The target is complement C1q-like protein 4 from Ostreidae (oysters).

Target sequence: MGSHRTFEKGSIWNYDRVVTNEGNAYNPSTGKFTAPTNGVYQFNWYTLSDFTLTSNAGLFVNGKLKASQASTNSAGRSHKWVTSGSGMALLLKKGDEVYIGSVYGGIAKLRGQFTAFGGVRIN

Starting minibinder sequence: DDDKLPPAFVWLSDADPDERLVLLPVMLAARRDGQVLVFEILFRYDRRTDEVTVLSFDVVNRPGVRATRRERRRIIRRGTRAVRRVMREQ

Modelled complex:
């Protein structure tokens, strides 16, 4: 079975399976996307979590929460997975660090293949 | 600067290696006329056959805009290679 993971408030989610990382803006050792240039960046992040646990994935820039996403399924006692997807565009300066992290902390059980993060400069 | 920073897209490690069919949302991007289109593709990967199937394909950053046939084909090809590589490395 997958592990329940305990997250402290504000902790970084370290996405460690790299599908694309051309230009090397994402560092899988730290879980951070670093803006290589000034610009507008589109970020999207997705969470699939166990029904019985709430996951609260937020997008942080330089340690400050900019947007949050919550996954919960309270439809009775049925064991179901809950998926969430969020996206936003942000104006960043070179060197700004973006990461997905826990907004509130707690225990989560995540399905890695649906728990994903991406970013790209769009201007 | 013709900064063509490509997308970064990552996911957490798969905690259930026994799952035969794996669904992967993937974000990719391409330029059209100097503007970036961001695509969200839902892939299904079959661990037994190594087959990749596209379940959905959407442009997510430009309301009302659809990919051309050429853009769709190129993005799917790129995404399929990336999905196979990531899944074979597990």
């Amino acid at each position: 079975m997958g592990s329940h993971r305990t997250f402290e408030k504000g902790s970084i989610w370290n996405y460690d399976r790299v599908v694309t990382n051309e230009g090397n803006a994402y560092n899988p050792s730290t879980g951070k996307f670093t803006a290589p240039t000034n610009g507008v960046y589109q970020f999207n992040w997705y969470t699939l979590s166990d029904f019985t646990l709430t996951s609260n994935a937020g997008l942080f820039v330089n340690g400050k929460l900019k947007a949050s996403q919550a996954s919960t399924n309270s439809a009775g006692r049925s064991h179901k997975w809950v998926t969430s997807g969020s996206g936003m565009a942000l104006l960043l300066k070179k060197g700004d660090e973006v990461y997905i992290g826990s907004v509130y902390g707690g225990i989560a059980k995540l399905r890695g293949q649906f728990t994903a993060f991406g970013g790209v400069r769009i201007n | 600067d013709d900064d063509k920073l490509p997308p970064a897209f990552v996911w957490l490690s798969d905690a259930d290696p026994d799952e035969r069919l794996v669904l992967l949302p993937v974000m990719l991007a391409a330029r059209r006329d100097g503007q970036v289109l961001v695509f969200e593709i839902l892939f299904r990967y079959d661990r037994r056959t190594d087959e990749v199937t596209v379940l959905s394909f959407d442009v997510v950053n430009r309301p009302g805009v659809r990919a051309t046939r050429r853009e769709r084909r190129r993005i799917i090809r790129r995404g399929t290679r990336a999905v196979r590589r990531v899944m074979r490395e597990q």

Everything said here about binding, structures and outcomes alike, comes from computational prediction and has not been measured.

The first design, L5S/R78K, is strongly disfavored by the calculation. In the starting binder, L5 rests against target P36 from a loop, and R78 on the helix forms a salt bridge with target E22. The variant cannot be placed reliably, so there are no new contacts to read. Serine gives up hydrophobic surface and lysine keeps the charge with less reach, so either could contribute. The start remains the working design.

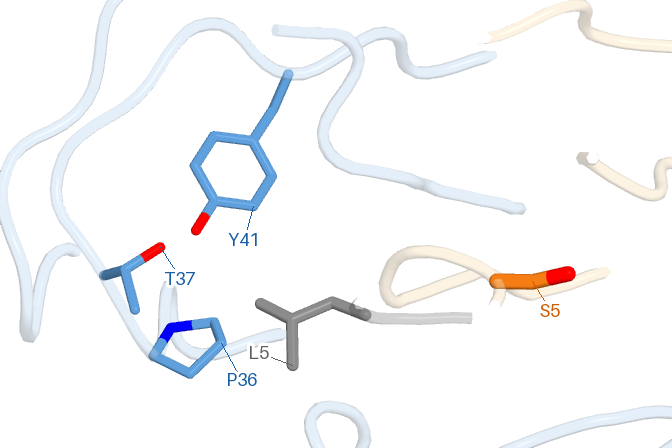
L5S laid onto the earlier pose near target P36, T37 and Y41, with the old side chain gray, the new one orange and target residues blue. In every panel, a dashed line is a polar contact in that particular model; the discussion ignores those that don't recur across predictions.

P7A/L23I comes out ahead in the prediction and becomes the working design. On the binder's first strand, A7 keeps the contact with target V120 and trades a hydrogen bond to target T20 for backbone pairing with target E22. Alanine has the amide hydrogen that proline lacks, which may help extend the pairing, and binder P6 now pairs with target R121 too. On the second strand, I23 meets target F114 as leucine did. This comparison cannot divide the credit.

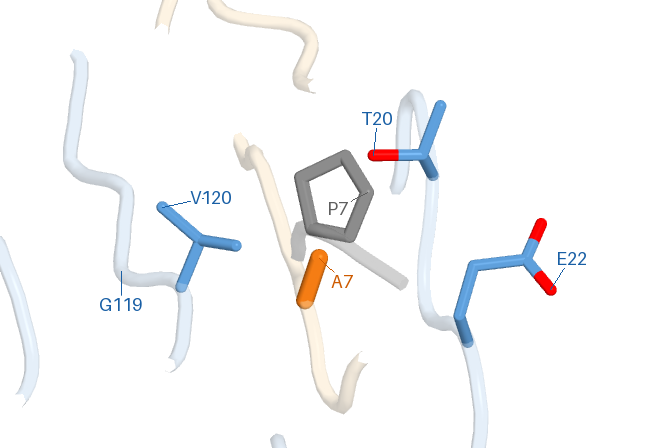
P7A beside target T20, E22 and V120.

A8G/A82R is computed to be very unfavorable. Binder A8 sits against target N21 and F33 and pairs with the backbone of target G119, whereas glycine only grazes the surface. On the helix, R82 gains contact with target T20 and a salt bridge to E22. Plausibly these cannot make up for a lost methyl group and a more flexible strand, though the arginine may have its own cost.

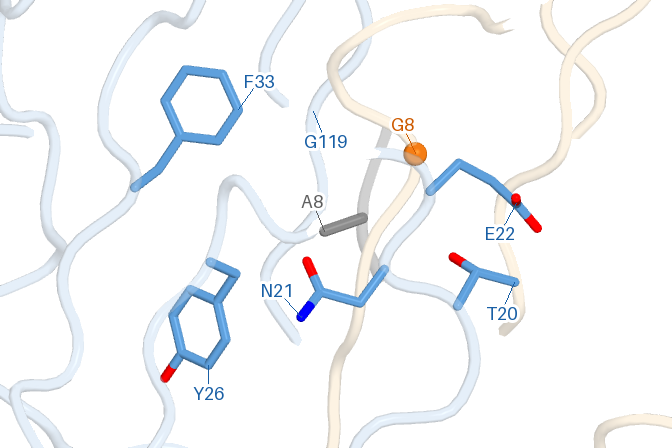
A8G among target N21, F33 and G119.

D16S leaves the prediction essentially unchanged and is not kept. This binder loop residue goes from touching target M1 to hydrogen bonding with its backbone. Chain ends are often mobile, which may be why the exchange matters little.

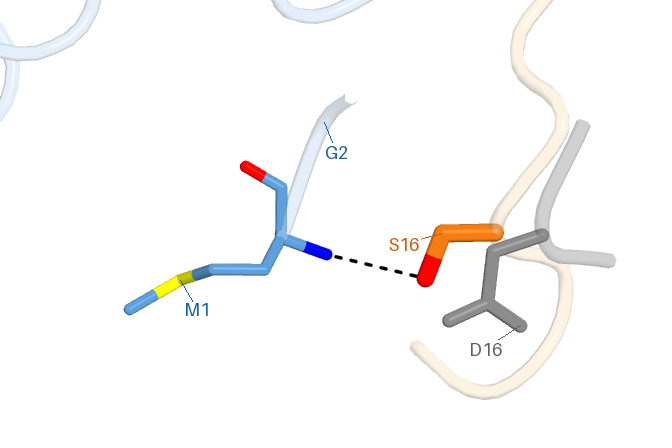
D16S next to target M1 and G2.

With A8P/F9I, the design falls far behind in the prediction. Binder F9 normally pairs with the backbone of target V19 and T20 while its ring reaches target Y46 and A116. In the variant the strand slips: I9 takes over A8's place against target N21 and F33, and P8 moves to target V120. Proline cannot donate a backbone hydrogen bond, a possible cause of the shift, but the aromatic ring disappears at the same time.

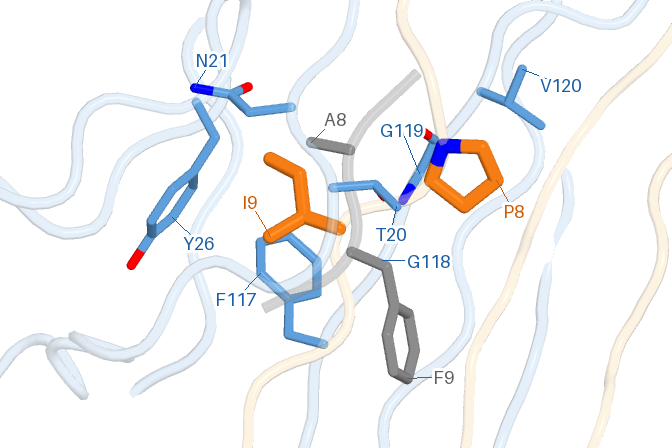
A8P and F9I with target N21, Y26, G119 and V120.

The calculation also heavily disfavors F9H/V10Y. Both binder positions lose their backbone pairing, 9 with target V19 and T20, and 10 with target F117. Histidine ends up against target Y26 and tyrosine against target V19. A more polar ring at 9 and a much bulkier residue at 10 seem, together, incompatible with the way this strand lies.

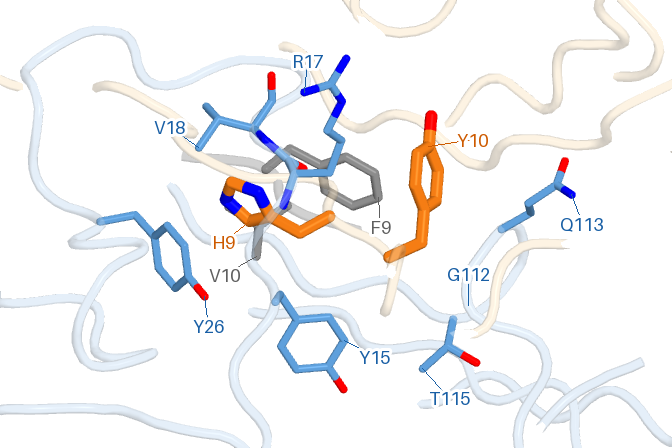
F9H and V10Y, with the old binder laid onto the new pose, near target Y15, R17, V18 and Y26.

A7R/Q90L comes out behind. Binder R7 retains alanine's interactions and also leans on target E22, while L90, at the binder's C terminus, touches target R17 as glutamine did. The contacts do not explain the setback.

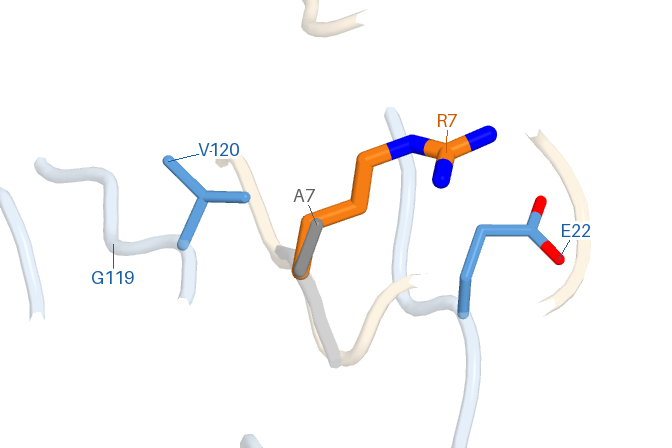
A7R beside target E22, G119 and V120.

K4Y is computed to be neutral, so the working design keeps its lysine. That loop residue has no consistent partner, and tyrosine lies against target E22 and G23. Added contact at this edge of the site apparently buys little.

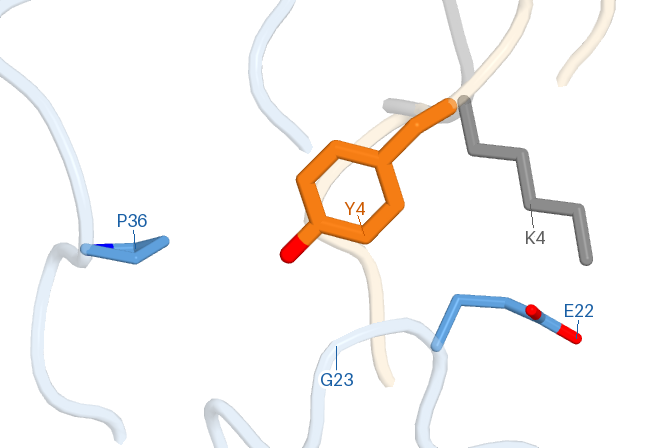
K4Y near target E22, G23 and P36.

V10A/D58S is favored by the calculation, and both substitutions are carried forward. Binder A10 still pairs with the backbone of target F117 and touches target Y15 and Y26, although valine's packing against target V18 and F117 is gone. Binder A8 now reaches target Y26 too, suggesting that a smaller side chain lets the strand settle better. Binder position 58, on the fourth strand, has no lasting target contact in either form. V10A is thus the likelier cause, but it is not tested alone.

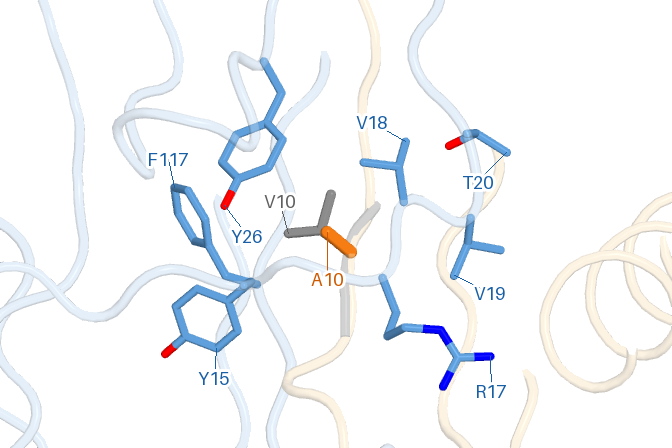
V10A among target Y15, V18, Y26 and F117.

The prediction puts A8H/L12R behind the new working design. Binder H8 keeps its neighbors and adds hydrogen bonds to the target backbone at F117 and G119. In the loop after the strand, L12 lies against target R5, L110 and T115. Arginine there makes extra hydrogen bonds, but leaves L110 and brings a positive charge close to R5. Repulsion, lost hydrophobic contact or the cost of burying histidine could each outweigh the new bonds.

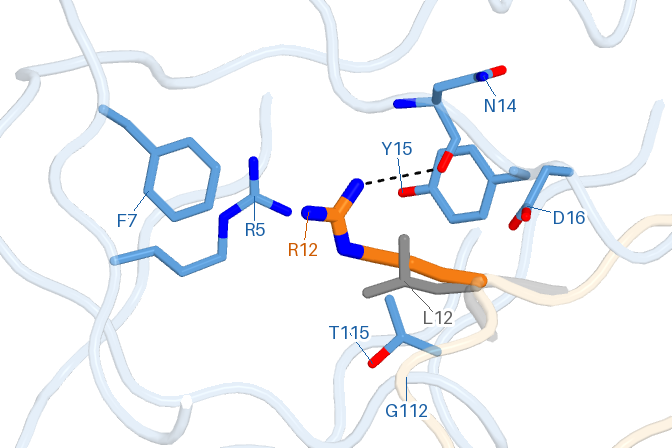
L12R near target R5, N14, Y15 and T115.

W11F is computed to be unfavorable by a wide margin. At the end of the binder's first strand, phenylalanine preserves the backbone pairing with target D16 and R17 and the contacts with target R17, V19 and Q113, and it adds target A116. Elsewhere, binder L5 loses target V120 and binder V86 no longer packs against target R17. These shifts hardly account for so large an effect; the size or polarity of the indole may matter.

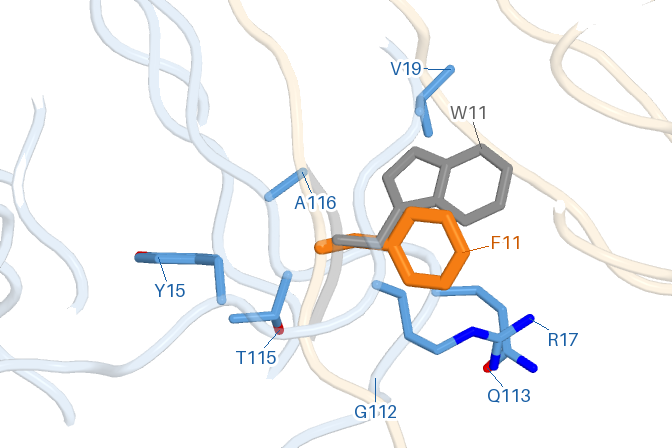
W11F with target R17, V19, Q113 and A116.

L12Q is disfavored as well. The binder's glutamine hydrogen bonds to target R5 and touches target Y15 and G112, but loses target L110 and the backbone pairing with target Q113. Both polar replacements at 12 give up L110, which suggests that leucine's hydrophobic fit matters even when charge repulsion is absent.

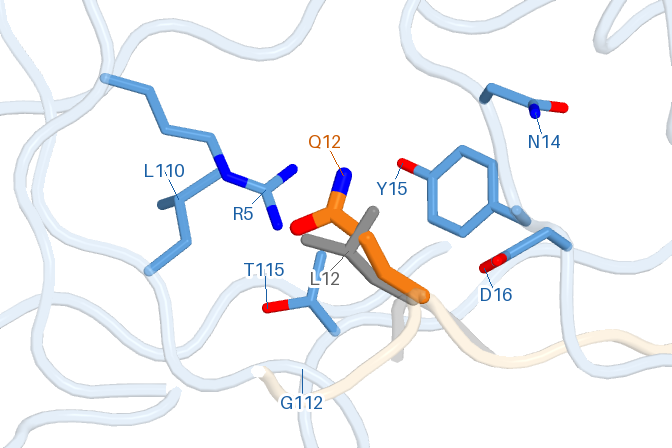
L12Q among target R5, Y15, L110 and T115.

A8F/F9T comes out behind in the prediction. The backbone pairing survives, and binder F8 reaches into the target's aromatic cluster of Y26, F33, F43 and F117. Binder T9, however, packs only against target V19, leaving Y46, A116, F117 and G118. A ring at 8 apparently cannot stand in for the ring at 9, as expected when adjacent strand residues point in opposite directions.

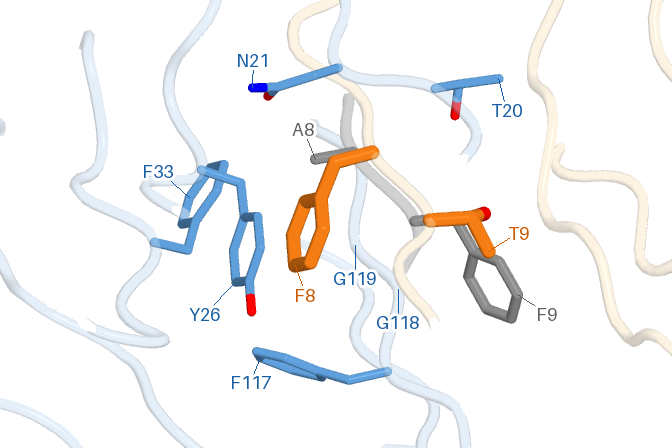
A8F and F9T with target Y26, F33, F117 and G118.

For A8N/F9L, the computed result is strongly unfavorable. Binder N8 keeps alanine's contacts but puts a polar amide against target Y26 and F33. Binder L9, like threonine, holds the backbone pairing while its packing shrinks to target V19. Both the poorly matched amide and the missing ring could be costly.

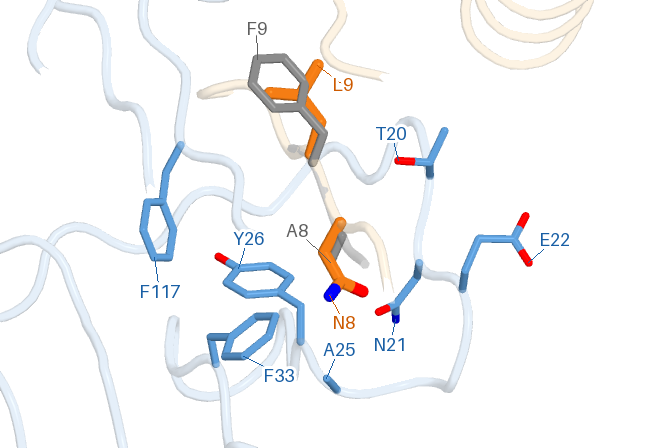
A8N and F9L near target N21, Y26, F33 and F117.

The calculation disfavors R31M. On the binder's second strand, R31 lies close to the similarly charged target R121, and methionine makes no persistent contact. Removing that apparent repulsion might be expected to help, so the contacts leave this result unexplained.

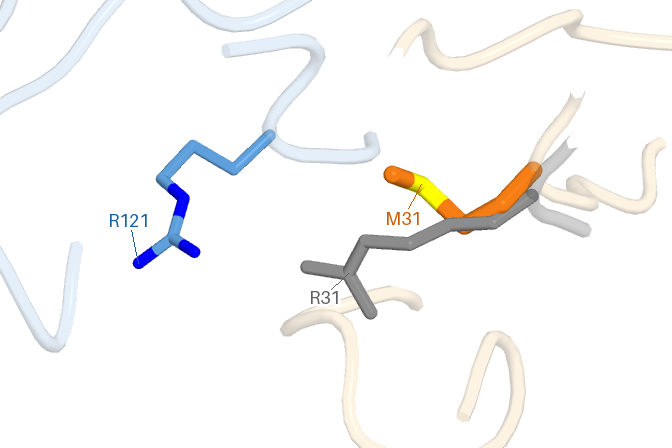
R31M opposite target R121.

I23L, a return to the starting residue, is computed to be unfavorable. Either binder side chain touches target F114, but this design isolates the substitution and shows that isoleucine is preferred in the working design. Its beta branching may suit the strand, or its shape may fit the ring better.

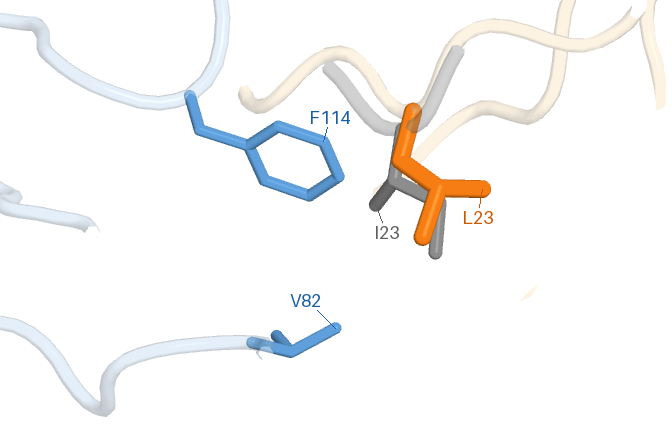
I23L beside target V82 and F114.

P6V comes out ahead and joins the working design. Like proline, the binder's valine contacts target P36 and R121 and pairs with the R121 backbone. The changes are around it: the binder K4 backbone gains a hydrogen bond to R121, binder L5 moves from target V120 to E22, and binder L12 regains target Y15. Valine is well suited to strands and may let this end of the segment lie more comfortably.

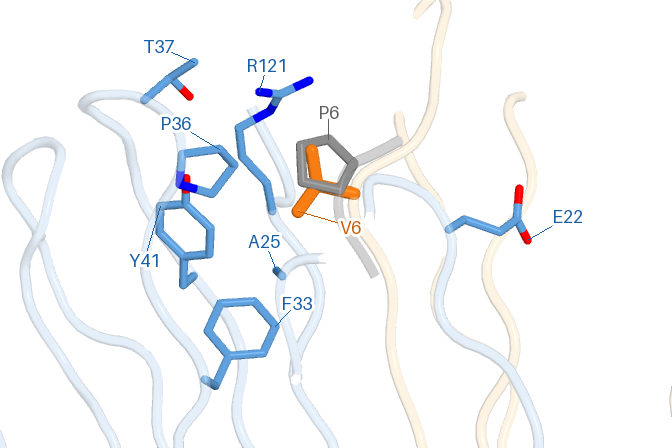
P6V with target E22, P36 and R121.

V26S is strongly disfavored by the calculation and is dropped. From the binder's second strand, V26 covers target V19, which binder F9 and W11 also touch. Serine loses that contact, and binder L28 comes away from target T20. The likely cost is a gap in the hydrophobic cluster around V19, perhaps with a less stable strand.

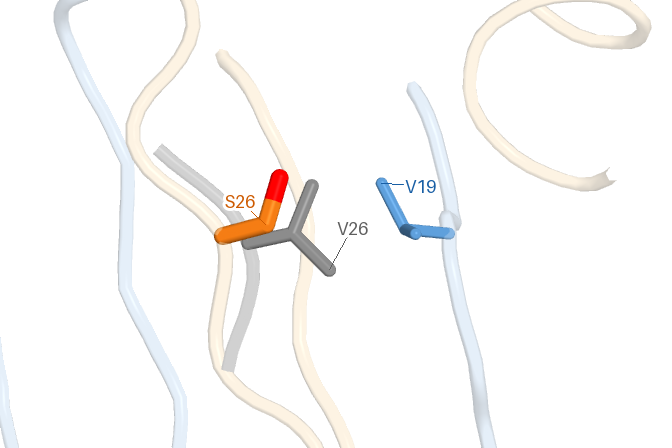
V26S next to target V19.

The best design overall is P6V/P7A/V10A/L23I/D58S, which comes out far ahead of the start and has a confidently predicted interface.

Final sequence: DDDKLVAAFAWLSDADPDERLVILPVMLAARRDGQVLVFEILFRYDRRTDEVTVLSFSVVNRPGVRATRRERRRIIRRGTRAVRRVMREQ

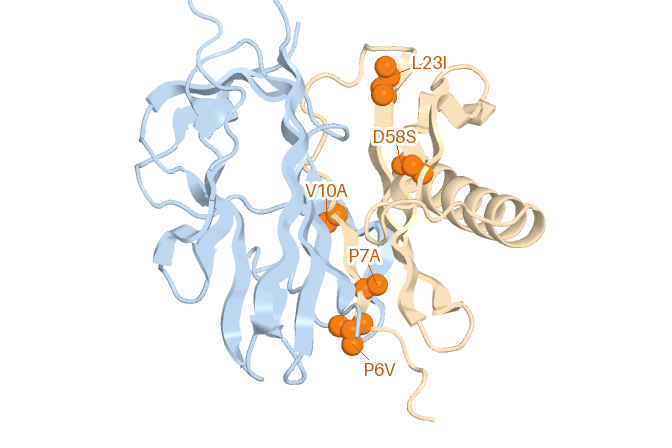
The final complex, with the target pale blue, the binder pale orange and the side chains that differ from the start as orange spheres.

The predictions favor a binder whose residues 6 to 12 pair, backbone to backbone, with the target segments D16 to E22 and Q113 to R121. Along that binder stretch they favor valine at 6 and alanine at 7, 8 and 10, although the evidence for the alanines comes from paired substitutions. The large hydrophobic side chains belong at 9, 11 and 12: phenylalanine reaching target Y46 and A116, tryptophan against target R17, V19 and Q113, and leucine against target L110. The binder's second strand supports them with beta-branched hydrophobic residues, I23 on target F114 and V26 on target V19, and R31 is better kept than changed to methionine.

The changes to avoid, by these predictions, are those that disturb the strand pairing, shrink the aromatic residues at binder 9 or 11, or make binder 12 or 26 polar. Extra contacts and hydrogen bonds elsewhere do not make up for those losses in any design tried.